# Supplementary Note: Sequence Changes in a Nanobody Against an Aminoglycoside Phosphotransferase Domain-Containing Protein

The target is the aminoglycoside phosphotransferase domain-containing protein from Candidatus Rokubacteria bacterium, possibly a single domain of it.

Target sequence: MPGFSESVTLGEFIRRAKELGVQLRHSPSLAEGPKGLLRFYYLTRGDDRPFVVLPDLRDDRRLEPATILNWCETLDLPKEDFGL

Starting nanobody, numbered sequentially along the chain: EVQLVESGGGLVQTGGSLRLSCTASGSISIFNYMGWYRQVPGTQYELVAGINYAGAKLYEDSVKGRFTISRDNAKNTLYLQMNSLKPEDTGMYYCAGVFLTRPLLSWGQGTQVTVSS

Predicted starting complex, target first:
Amino acid sequence: MPGFSESVTLGEFIRRAKELGVQLRHSPSLAEGPKGLLRFYYLTRGDDRPFVVLPDLRDDRRLEPATILNWCETLDLPKEDFGL
Amino acid sequence: EVQLVESGGGLVQTGGSLRLSCTASGSISIFNYMGWYRQVPGTQYELVAGINYAGAKLYEDSVKGRFTISRDNAKNTLYLQMNSLKPEDTGMYYCAGVFLTRPLLSWGQGTQVTVSS
Repeated sequence: MPGFSESVTLGEFIRRAKELGVQLRHSPSLAEGPKGLLRFYYLTRGDDRPFVVLPDLRDDRRLEPATILNWCETLDLPKEDFGL
Repeated sequence: EVQLVESGGGLVQTGGSLRLSCTASGSISIFNYMGWYRQVPGTQYELVAGINYAGAKLYEDSVKGRFTISRDNAKNTLYLQMNSLKPEDTGMYYCAGVFLTRPLLSWGQGTQVTVSS
């Protein structure tokens, strides 16, 4: 959010996205690596729809404006609701 | 199936630099997201840095300003430039990719980074 001195947090993004119909999901249990399962979380509007991989679930993680814009475009969210 | 192979790890002194590479057996354009994760044995994996298909980057707070993630689609390679290394950066580093159209993960075998004091 250029010009506003602070960015939306990950927790705020997820909460508002869910209010607008986006779902928070986790990787299937079948995702495997050499040392066990590496789970990831993602946001999507549903099966076979575009999705956004989350870095973690830290509520207080600040998001860069470019990331927020990209995620809104990917998830078909109104960027104005996310401080852009 | 796309395989990811990490390289570039090693032993380095505090303040030194390393560049990790993650080479895919196919095009990295098939990934929605690629990232570097690290683990000290017996601990959970920690995100280090990630980059998505459109170039949006994310960093763990402890590496911001010191590490740079990048990719070279022509070489099917993801990079992690690690500068100003600290003993706390020691761990096994893994490259992971989430496919563009499916929420499925591919990840490599890892490369060891050891930072001596």

Every structure and every binding effect described here is a computed prediction; nothing was measured in a laboratory.

## Trial 1: L to R at position 100

This trial makes one substitution in the starting design, L to R at position 100 in CDR3. It is predicted to leave binding about unchanged, so the starting design remains the running best. The binder's L100 only grazes F51 of the target, and R100 does the same. Exchanging a greasy side chain for a long, charged one probably matters little here because the position has so little contact with the target in either form.

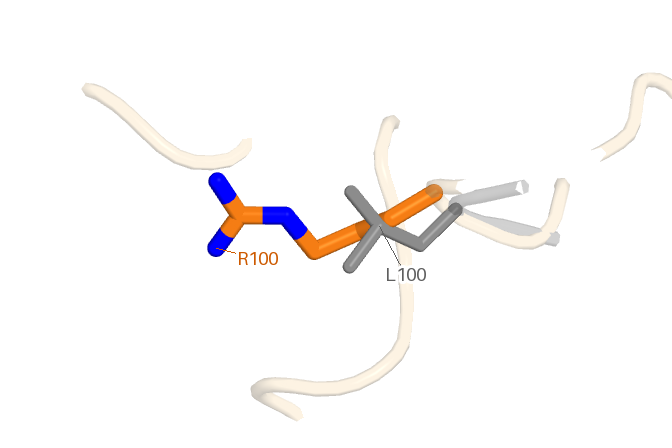
Close-up of L100R, with the old side chain in gray and the new one in orange; target residues would be blue, but none is close enough to be drawn. Here and below, any dashes link polar atoms that lie close in one sampled model; the discussion ignores those that don't recur across predictions.

## Trial 2: A to L at position 56, R to E at position 102

The two substitutions are A to L at position 56 in CDR2 and R to E at position 102 in CDR3. Together they are computed to be favorable, and the pair is carried forward as the running best. The binder's A56 packs against T67 of the target; L56 reaches A66 and N70 instead. At position 102, both the old and the new residue merely brush F51. The larger hydrophobic side chain at 56 plausibly contributes to the gain, although the trial does not separate the two changes.

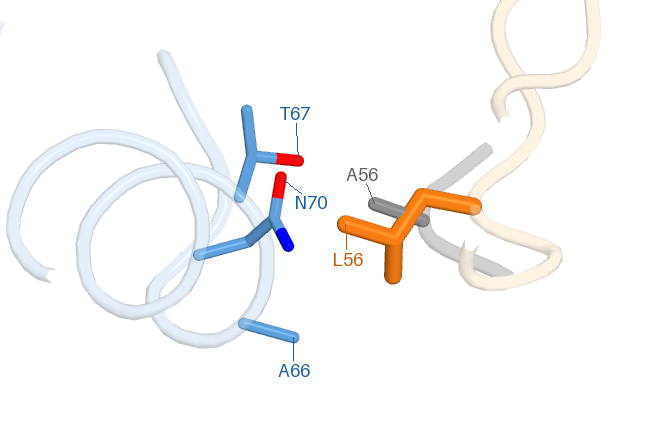
Close-up of A56L, with target residues A66, T67 and N70.

## Trial 3: L to G at position 58, P to Y at position 103

Here the running best receives L to G at position 58 in CDR2 and P to Y at position 103 in CDR3. The pair is predicted to diminish binding by a large margin, and neither change is kept. Before the trial, the binder's L58 packs on target P55, while P103 sits against F40, Y42 and F51. Afterwards the model settles on no trustworthy placement, so the new contacts cannot be read. Glycine has no side chain to rest on P55, which may be part of the problem, but the share owed to each substitution is unknown.

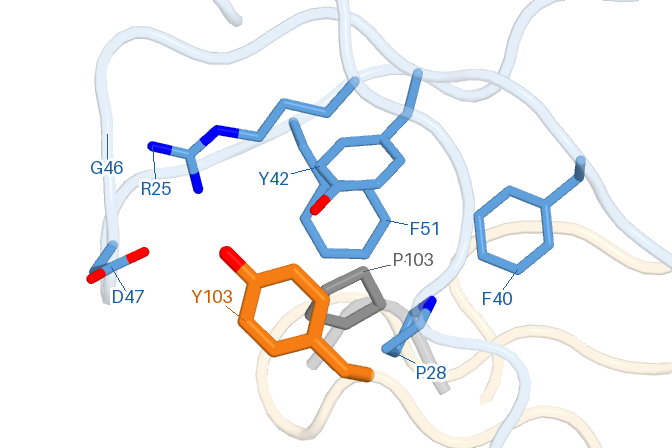
Close-up of P103Y, the variant laid onto the earlier design's pose, with target residues R25, P28, F40, Y42, G46, D47 and F51.

## Trial 4: V to Y at position 98, P to Y at position 103

Both substitutions fall in CDR3: V to Y at position 98 and P to Y at position 103. The result is computed to be strongly unfavorable, and the running best stands. In that design, V98 of the binder packs on F40, F51 and V53 of the target, next to P103 on F40, Y42 and F51. Once again the variant has no reliable predicted placement. Two bulky aromatic rings may be too large for the space that valine and proline fill, though the trial cannot say which one does the harm.

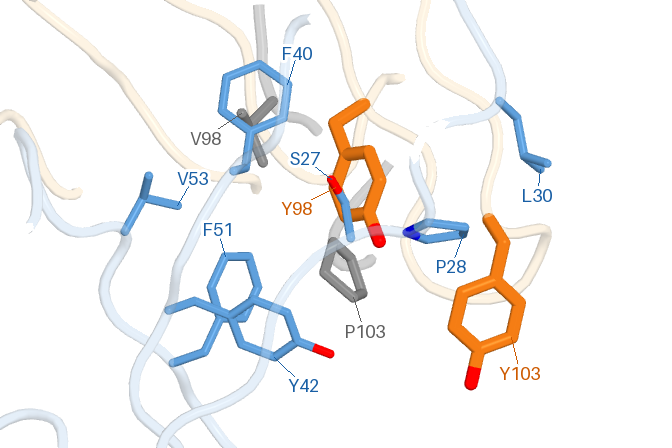
Close-up of V98Y and P103Y, with target residues S27, P28, L30, F40, Y42, F51 and V53.

## Trial 5: Y to L at position 53, Y to L at position 59

Two CDR2 tyrosines become leucines, at positions 53 and 59. This is predicted to diminish binding, and the running best is unchanged. The binder's Y53 hydrogen-bonds to N70 and T74 of the target, whereas L53 has no lasting contact. Position 59 only skims R61 before and after. Leucine's side chain cannot form hydrogen bonds, so the loss at 53 is a likely contributor, with the effect of the second change left unresolved.

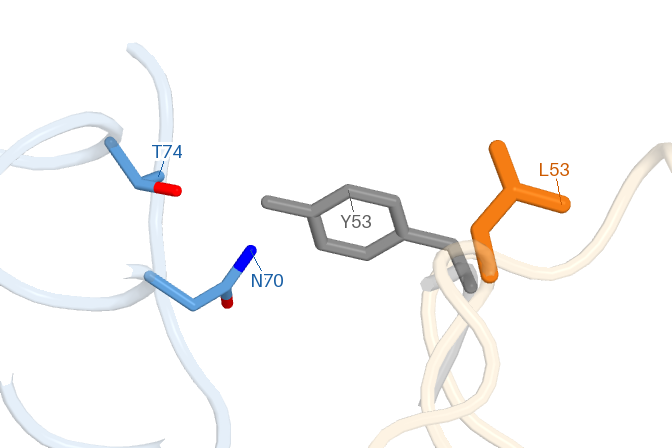
Close-up of Y53L, with target residues N70 and T74.

## Trial 6: Y to V at position 59, L to K at position 105

The running best now takes Y to V at position 59 in CDR2 and L to K at position 105 in CDR3. The combination is computed to be unfavorable and is set aside. The binder's L105 packs on L38 and F40 of the target; K105 keeps F40, adds A31 and forms a salt bridge with E32. Elsewhere, Y53 loses its hydrogen bond to N70 and the binder's D61 loses its salt bridge with target R58. V59 no longer touches the target steadily. The new charge pair evidently does not make up for the rest, perhaps because lysine is a poor substitute for a hydrophobic residue beside L38.

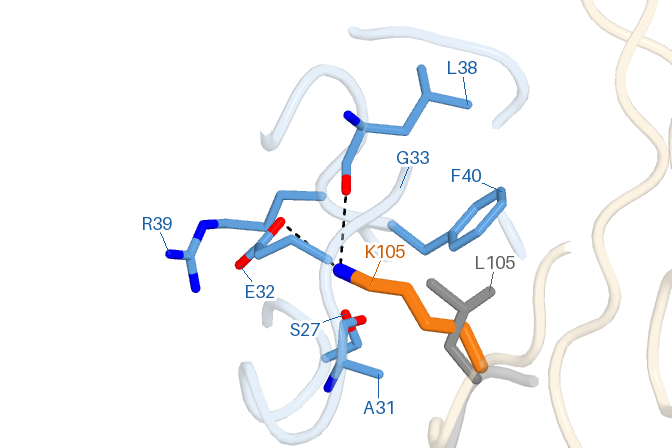
Close-up of L105K, with target residues S27, A31, E32, G33, L38, R39 and F40.

## Trial 7: Y to R at position 53, Y to E at position 59

The same two CDR2 positions as in trial 5 are changed again, this time Y to R at 53 and Y to E at 59. The pair is predicted to diminish binding, leaving the running best in place. Y53's hydrogen bonds to target N70 and T74 disappear, and R53 finds no steady partner. E59 still just grazes R61. Arginine is polar, so polarity alone does not seem enough to replace tyrosine at 53, but the change at 59 may also contribute.

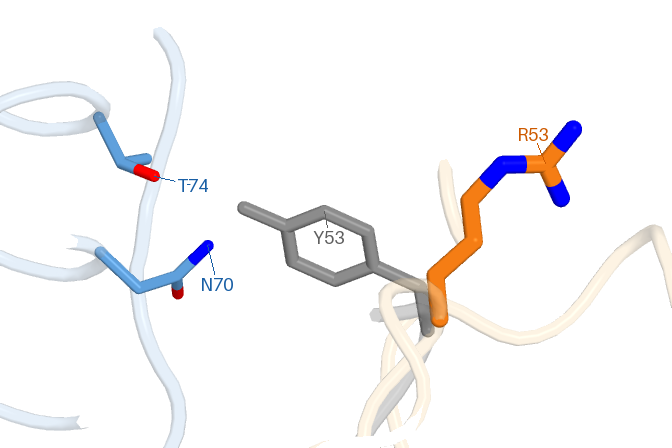
Close-up of Y53R, with target residues N70 and T74.

## Trial 8: N to F at position 32, V to I at position 98

This trial combines N to F at position 32 in CDR1 with V to I at position 98 in CDR3. It is computed to be unfavorable, and the running best is retained. The side chain of the binder's N32 hydrogen-bonds to the backbone of target F51 and packs on the same residue; F32 keeps only the packing. I98 holds on to F40 and F51 but loses V53. The binder's L58 also comes away from P55. Phenylalanine's side chain cannot make the lost hydrogen bond, a probable part of the cost, though the isoleucine could share the blame.

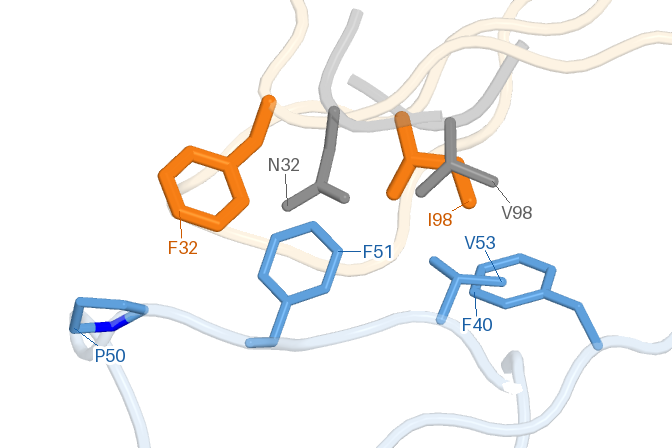
Close-up of N32F and V98I, with target residues F40, P50, F51 and V53.

## Trial 9: L to H at position 104, L to P at position 105

Two neighboring CDR3 leucines are replaced, L to H at position 104 and L to P at position 105. The pair is predicted to boost binding and becomes the running best. The binder's L104 barely meets P28 and F40 of the target, and H104 has no lasting contact. P105 packs on S27 and F40, where L105 had packed on L38 and F40. Around them, Y33 gains P55 and Y37 gains F40, while P103 gives up F40. Proline's rigidity may suit this end of the loop, but the histidine's part is not isolated.

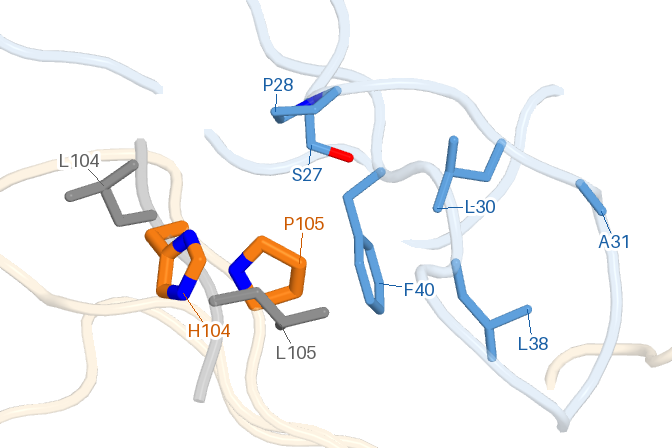
Close-up of L104H and L105P, with target residues S27, P28, L30, A31, L38 and F40.

## Trial 10: Y to N at position 53, L to P at position 58

Both substitutions are in CDR2: Y to N at position 53 and L to P at position 58. They are computed to be strongly unfavorable together, and neither is adopted. In the running best, the binder's Y53 hydrogen-bonds to target N70 and T74, and L58 packs on P55 and R61. The variant yields no dependable placement, so its contacts explain nothing directly. Asparagine is polar but much smaller than tyrosine, and may fall short at 53; the proline could be equally to blame.

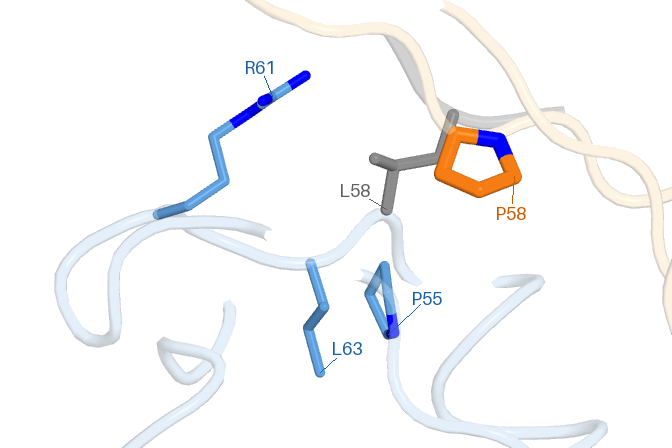
Close-up of L58P, with target residues P55, R61 and L63.

## Trial 11: N to L at position 32

A single substitution, N to L at position 32 in CDR1, is predicted to diminish binding by a large margin. The running best keeps its asparagine. The binder's N32 hydrogen-bonds through its side chain to the backbone of target F51 and packs on F51 and V53. L32 packs on F51 alone. P103 also loses Y42 and F51, while the binder's E60 gains salt bridges with R58 and R61. Leucine is close to asparagine in size but cannot form the hydrogen bond, which probably accounts for much of the loss.

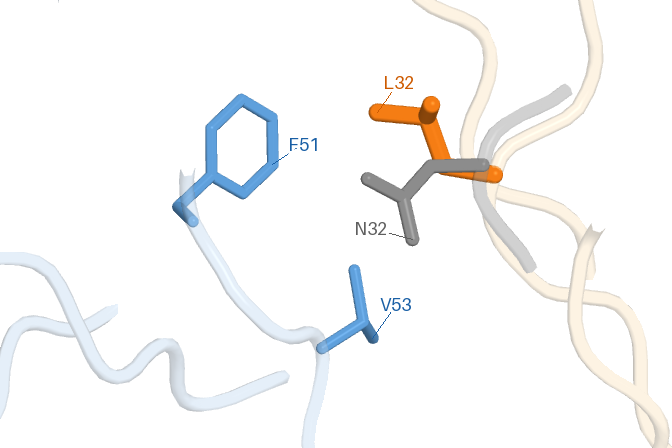
Close-up of N32L, with target residues F51 and V53.

## Trial 12: L to N at position 56, P to L at position 105

The running best is given L to N at position 56 in CDR2 and P to L at position 105 in CDR3. This is computed to be unfavorable, and both residues stay as they were. The binder's L56 packs on target A66 and N70; N56 moves to T67. L105 recovers L38 and keeps F40 but leaves S27. Nearby, Y37 and A96 lose F40. New salt bridges from the binder's E60 to R58 and R61 do not rescue the design. A polar side chain may suit the surface at A66 less well than leucine, but the loss cannot be assigned to one position.

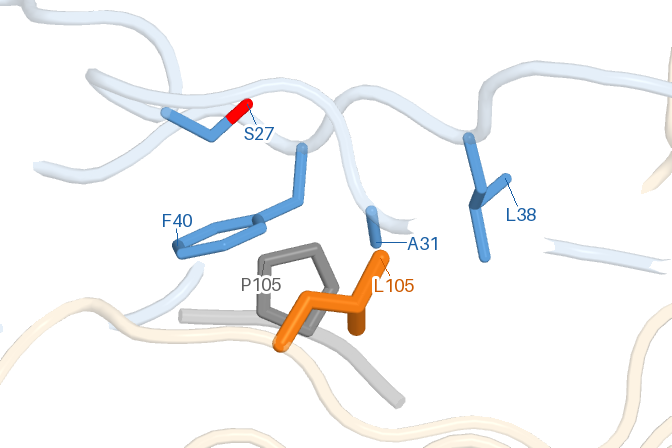
Close-up of P105L, with target residues S27, A31, L38 and F40.

## Trial 13: P to A at position 105

P to A at position 105 in CDR3 is tested alone. It is predicted to diminish binding, so the proline is kept in the running best. The binder's P105 packs on S27 and F40 of the target, and A105 just touches F40. Y33 loses P55 and Y37 loses F40, although V98 and P103 pick up contacts with F51 and F40. Alanine is smaller and more flexible in its backbone than proline, and either property could explain the drop.

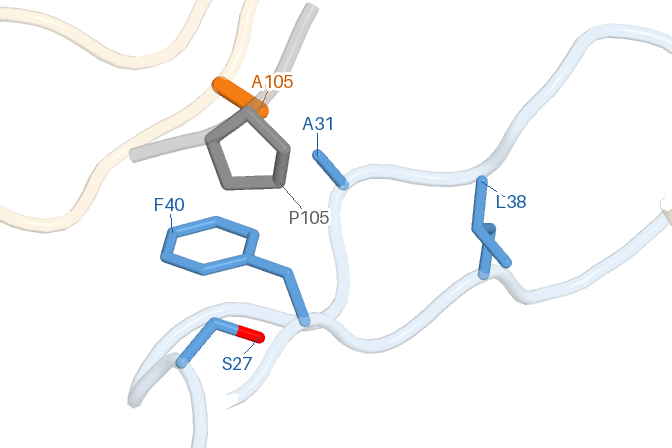
Close-up of P105A, with target residues S27, A31, L38 and F40.

## Trial 14: L to Q at position 58, P to L at position 103

L to Q at position 58 in CDR2 is paired with P to L at position 103 in CDR3. The pair is computed to be strongly unfavorable, and the running best does not change. The binder's Q58 still packs on target P55 but no longer on R61. L103 touches the same two residues as P103 did, Y42 and F51, and N32 loses V53. These small contact changes do not account for so large a predicted loss, and the trial does not show which substitution drives it.

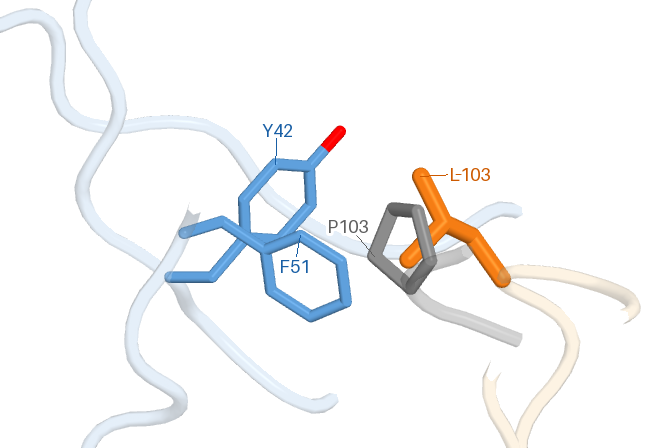
Close-up of P103L, with target residues Y42 and F51.

## Trial 15: L to D at position 58

One CDR2 substitution is made, L to D at position 58. It is predicted to boost binding, and D58 joins the running best. The binder's L58 packs on P55 and R61 of the target, while D58 lists only P55. V98 gains F51, but N32 loses V53 and Y33 loses P55, so contacts alone do not explain the gain. A negative charge near the target's R61 may be welcome, even though no salt bridge from D58 is seen.

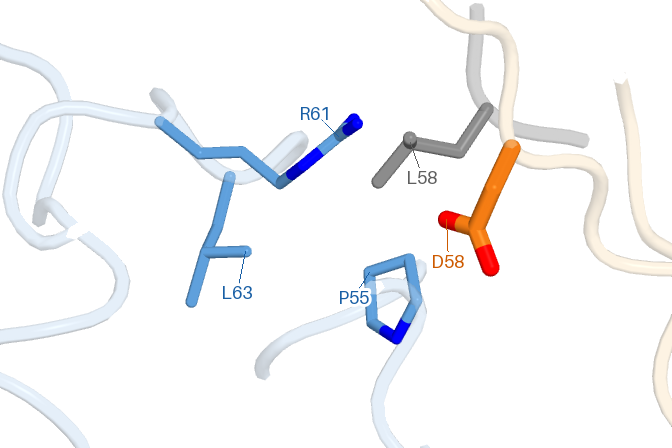
Close-up of L58D, with target residues P55, R61 and L63.

## Trial 16: Y to H at position 33, Y to H at position 59

Two tyrosines become histidines, at position 33 in CDR1 and position 59 in CDR2. The change is computed to be strongly unfavorable, and the running best stays put. In it, the binder's Y33 packs on target V53, and the backbone of Y59 hydrogen-bonds to R61. The variant has no placement that can be trusted. Histidine is a smaller, more polar ring and may cover V53 less well, but the two positions are not separated.

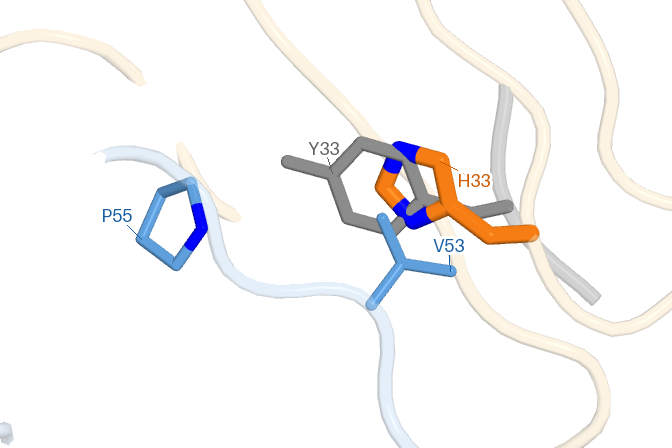
Close-up of Y33H, with target residues V53 and P55.

## Trial 17: Y to F at position 33, Y to K at position 59

The same two positions change once more, Y to F at 33 and Y to K at 59. Binding is predicted to diminish by a large margin, and the running best is kept. The binder's F33 holds V53 and even adds P55. K59 loses the backbone hydrogen bond to target R61 and only skims that residue, while Y37 and W107 both lose F40. Placing a positive lysine near a positive arginine is a plausible source of trouble, though F33 is not cleared.

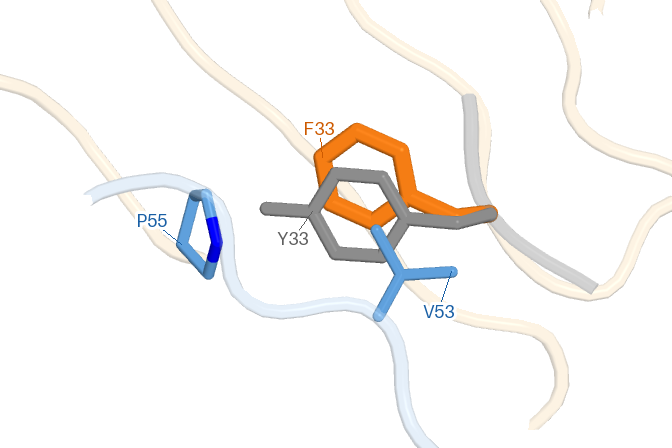
Close-up of Y33F, with target residues V53 and P55.

## Trial 18: A to R at position 54, D to N at position 58

In CDR2, A to R at position 54 is combined with D to N at position 58. The pair is computed to be strongly unfavorable, leaving the running best intact. The binder's A54 hardly touches N70, and R54 forms a salt bridge with E73 of the target. N58 has only a faint contact with P55. Y53 loses its hydrogen bond to N70, and L56 loses A66. Removing the negative charge at 58 may hurt, in keeping with trial 15, but the bulky arginine may also disturb its neighbors.

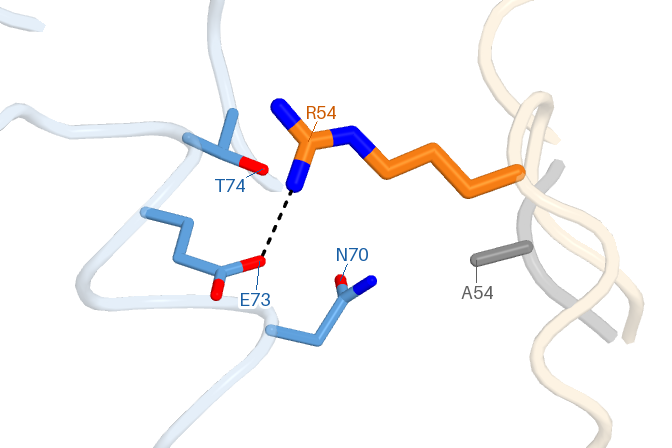
Close-up of A54R, with target residues N70, E73 and T74.

## Trial 19: L to R at position 100, E to R at position 102

Two CDR3 substitutions, L to R at position 100 and E to R at position 102, are predicted to leave binding about the same. The running best is therefore not replaced. All four side chains, old and new, make only slight contact with target F51. Even two added positive charges seem to matter little at positions this lightly engaged.

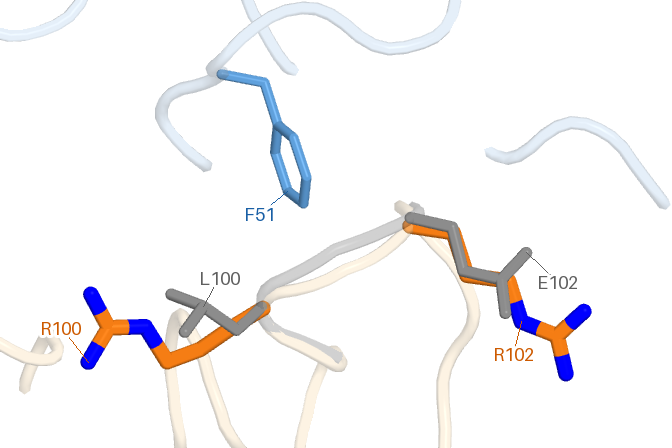
Close-up of L100R and E102R, with target residue F51.

## The overall best design

The overall best is the design reached in trial 15, predicted to bind far better than the start. It carries L56, D58, E102, H104 and P105.

Final sequence: EVQLVESGGGLVQTGGSLRLSCTASGSISIFNYMGWYRQVPGTQYELVAGINYAGLKDYEDSVKGRFTISRDNAKNTLYLQMNSLKPEDTGMYYCAGVFLTEPHPSWGQGTQVTVSS

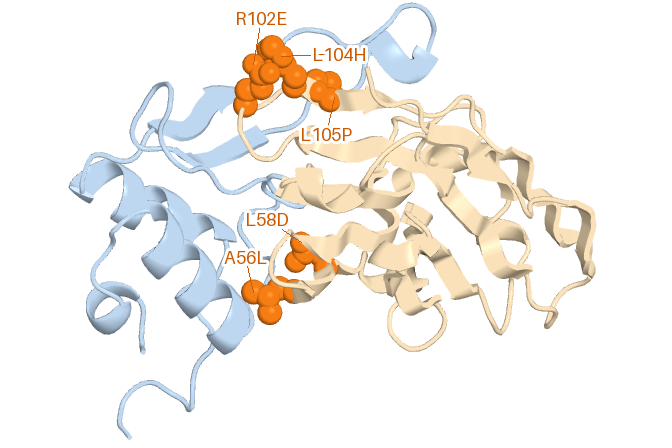
The whole final complex, with the target in pale blue, the binder in pale orange and the side chains that differ from the start as orange spheres.

## What this target wants from a binder

The predictions favor a polar side chain at position 32 that can hydrogen-bond to the backbone of target F51. Asparagine does this, and leucine, tested alone, is costly. Beside it, V98 and P103 meet the hydrophobic patch of F40, Y42, F51 and V53. Every replacement tried at either position did worse, always in company, so keeping both is prudent.

At position 105, proline is favored over alanine in a direct test; leucine and lysine did worse only in pairs. At position 58, aspartate is favored over leucine, again in a direct test. Glycine, proline, glutamine and asparagine all appear in losing pairs, which fits a preference for negative charge near R58 and R61 without proving it.

Position 56 appears to want a hydrophobic side chain against A66 and N70. Tyrosine at 53, bonded to N70 and T74, and the tyrosines at 33 and 59 are best left alone, since every pair that altered them lost. Positions 100 and 102 tolerate change, so the gain in trial 2 more likely comes from L56 than from E102.

What to avoid is giving up the contacts at F51, N70 and T74 for a new salt bridge elsewhere: those gained with E32 and E73 came in designs predicted to be worse.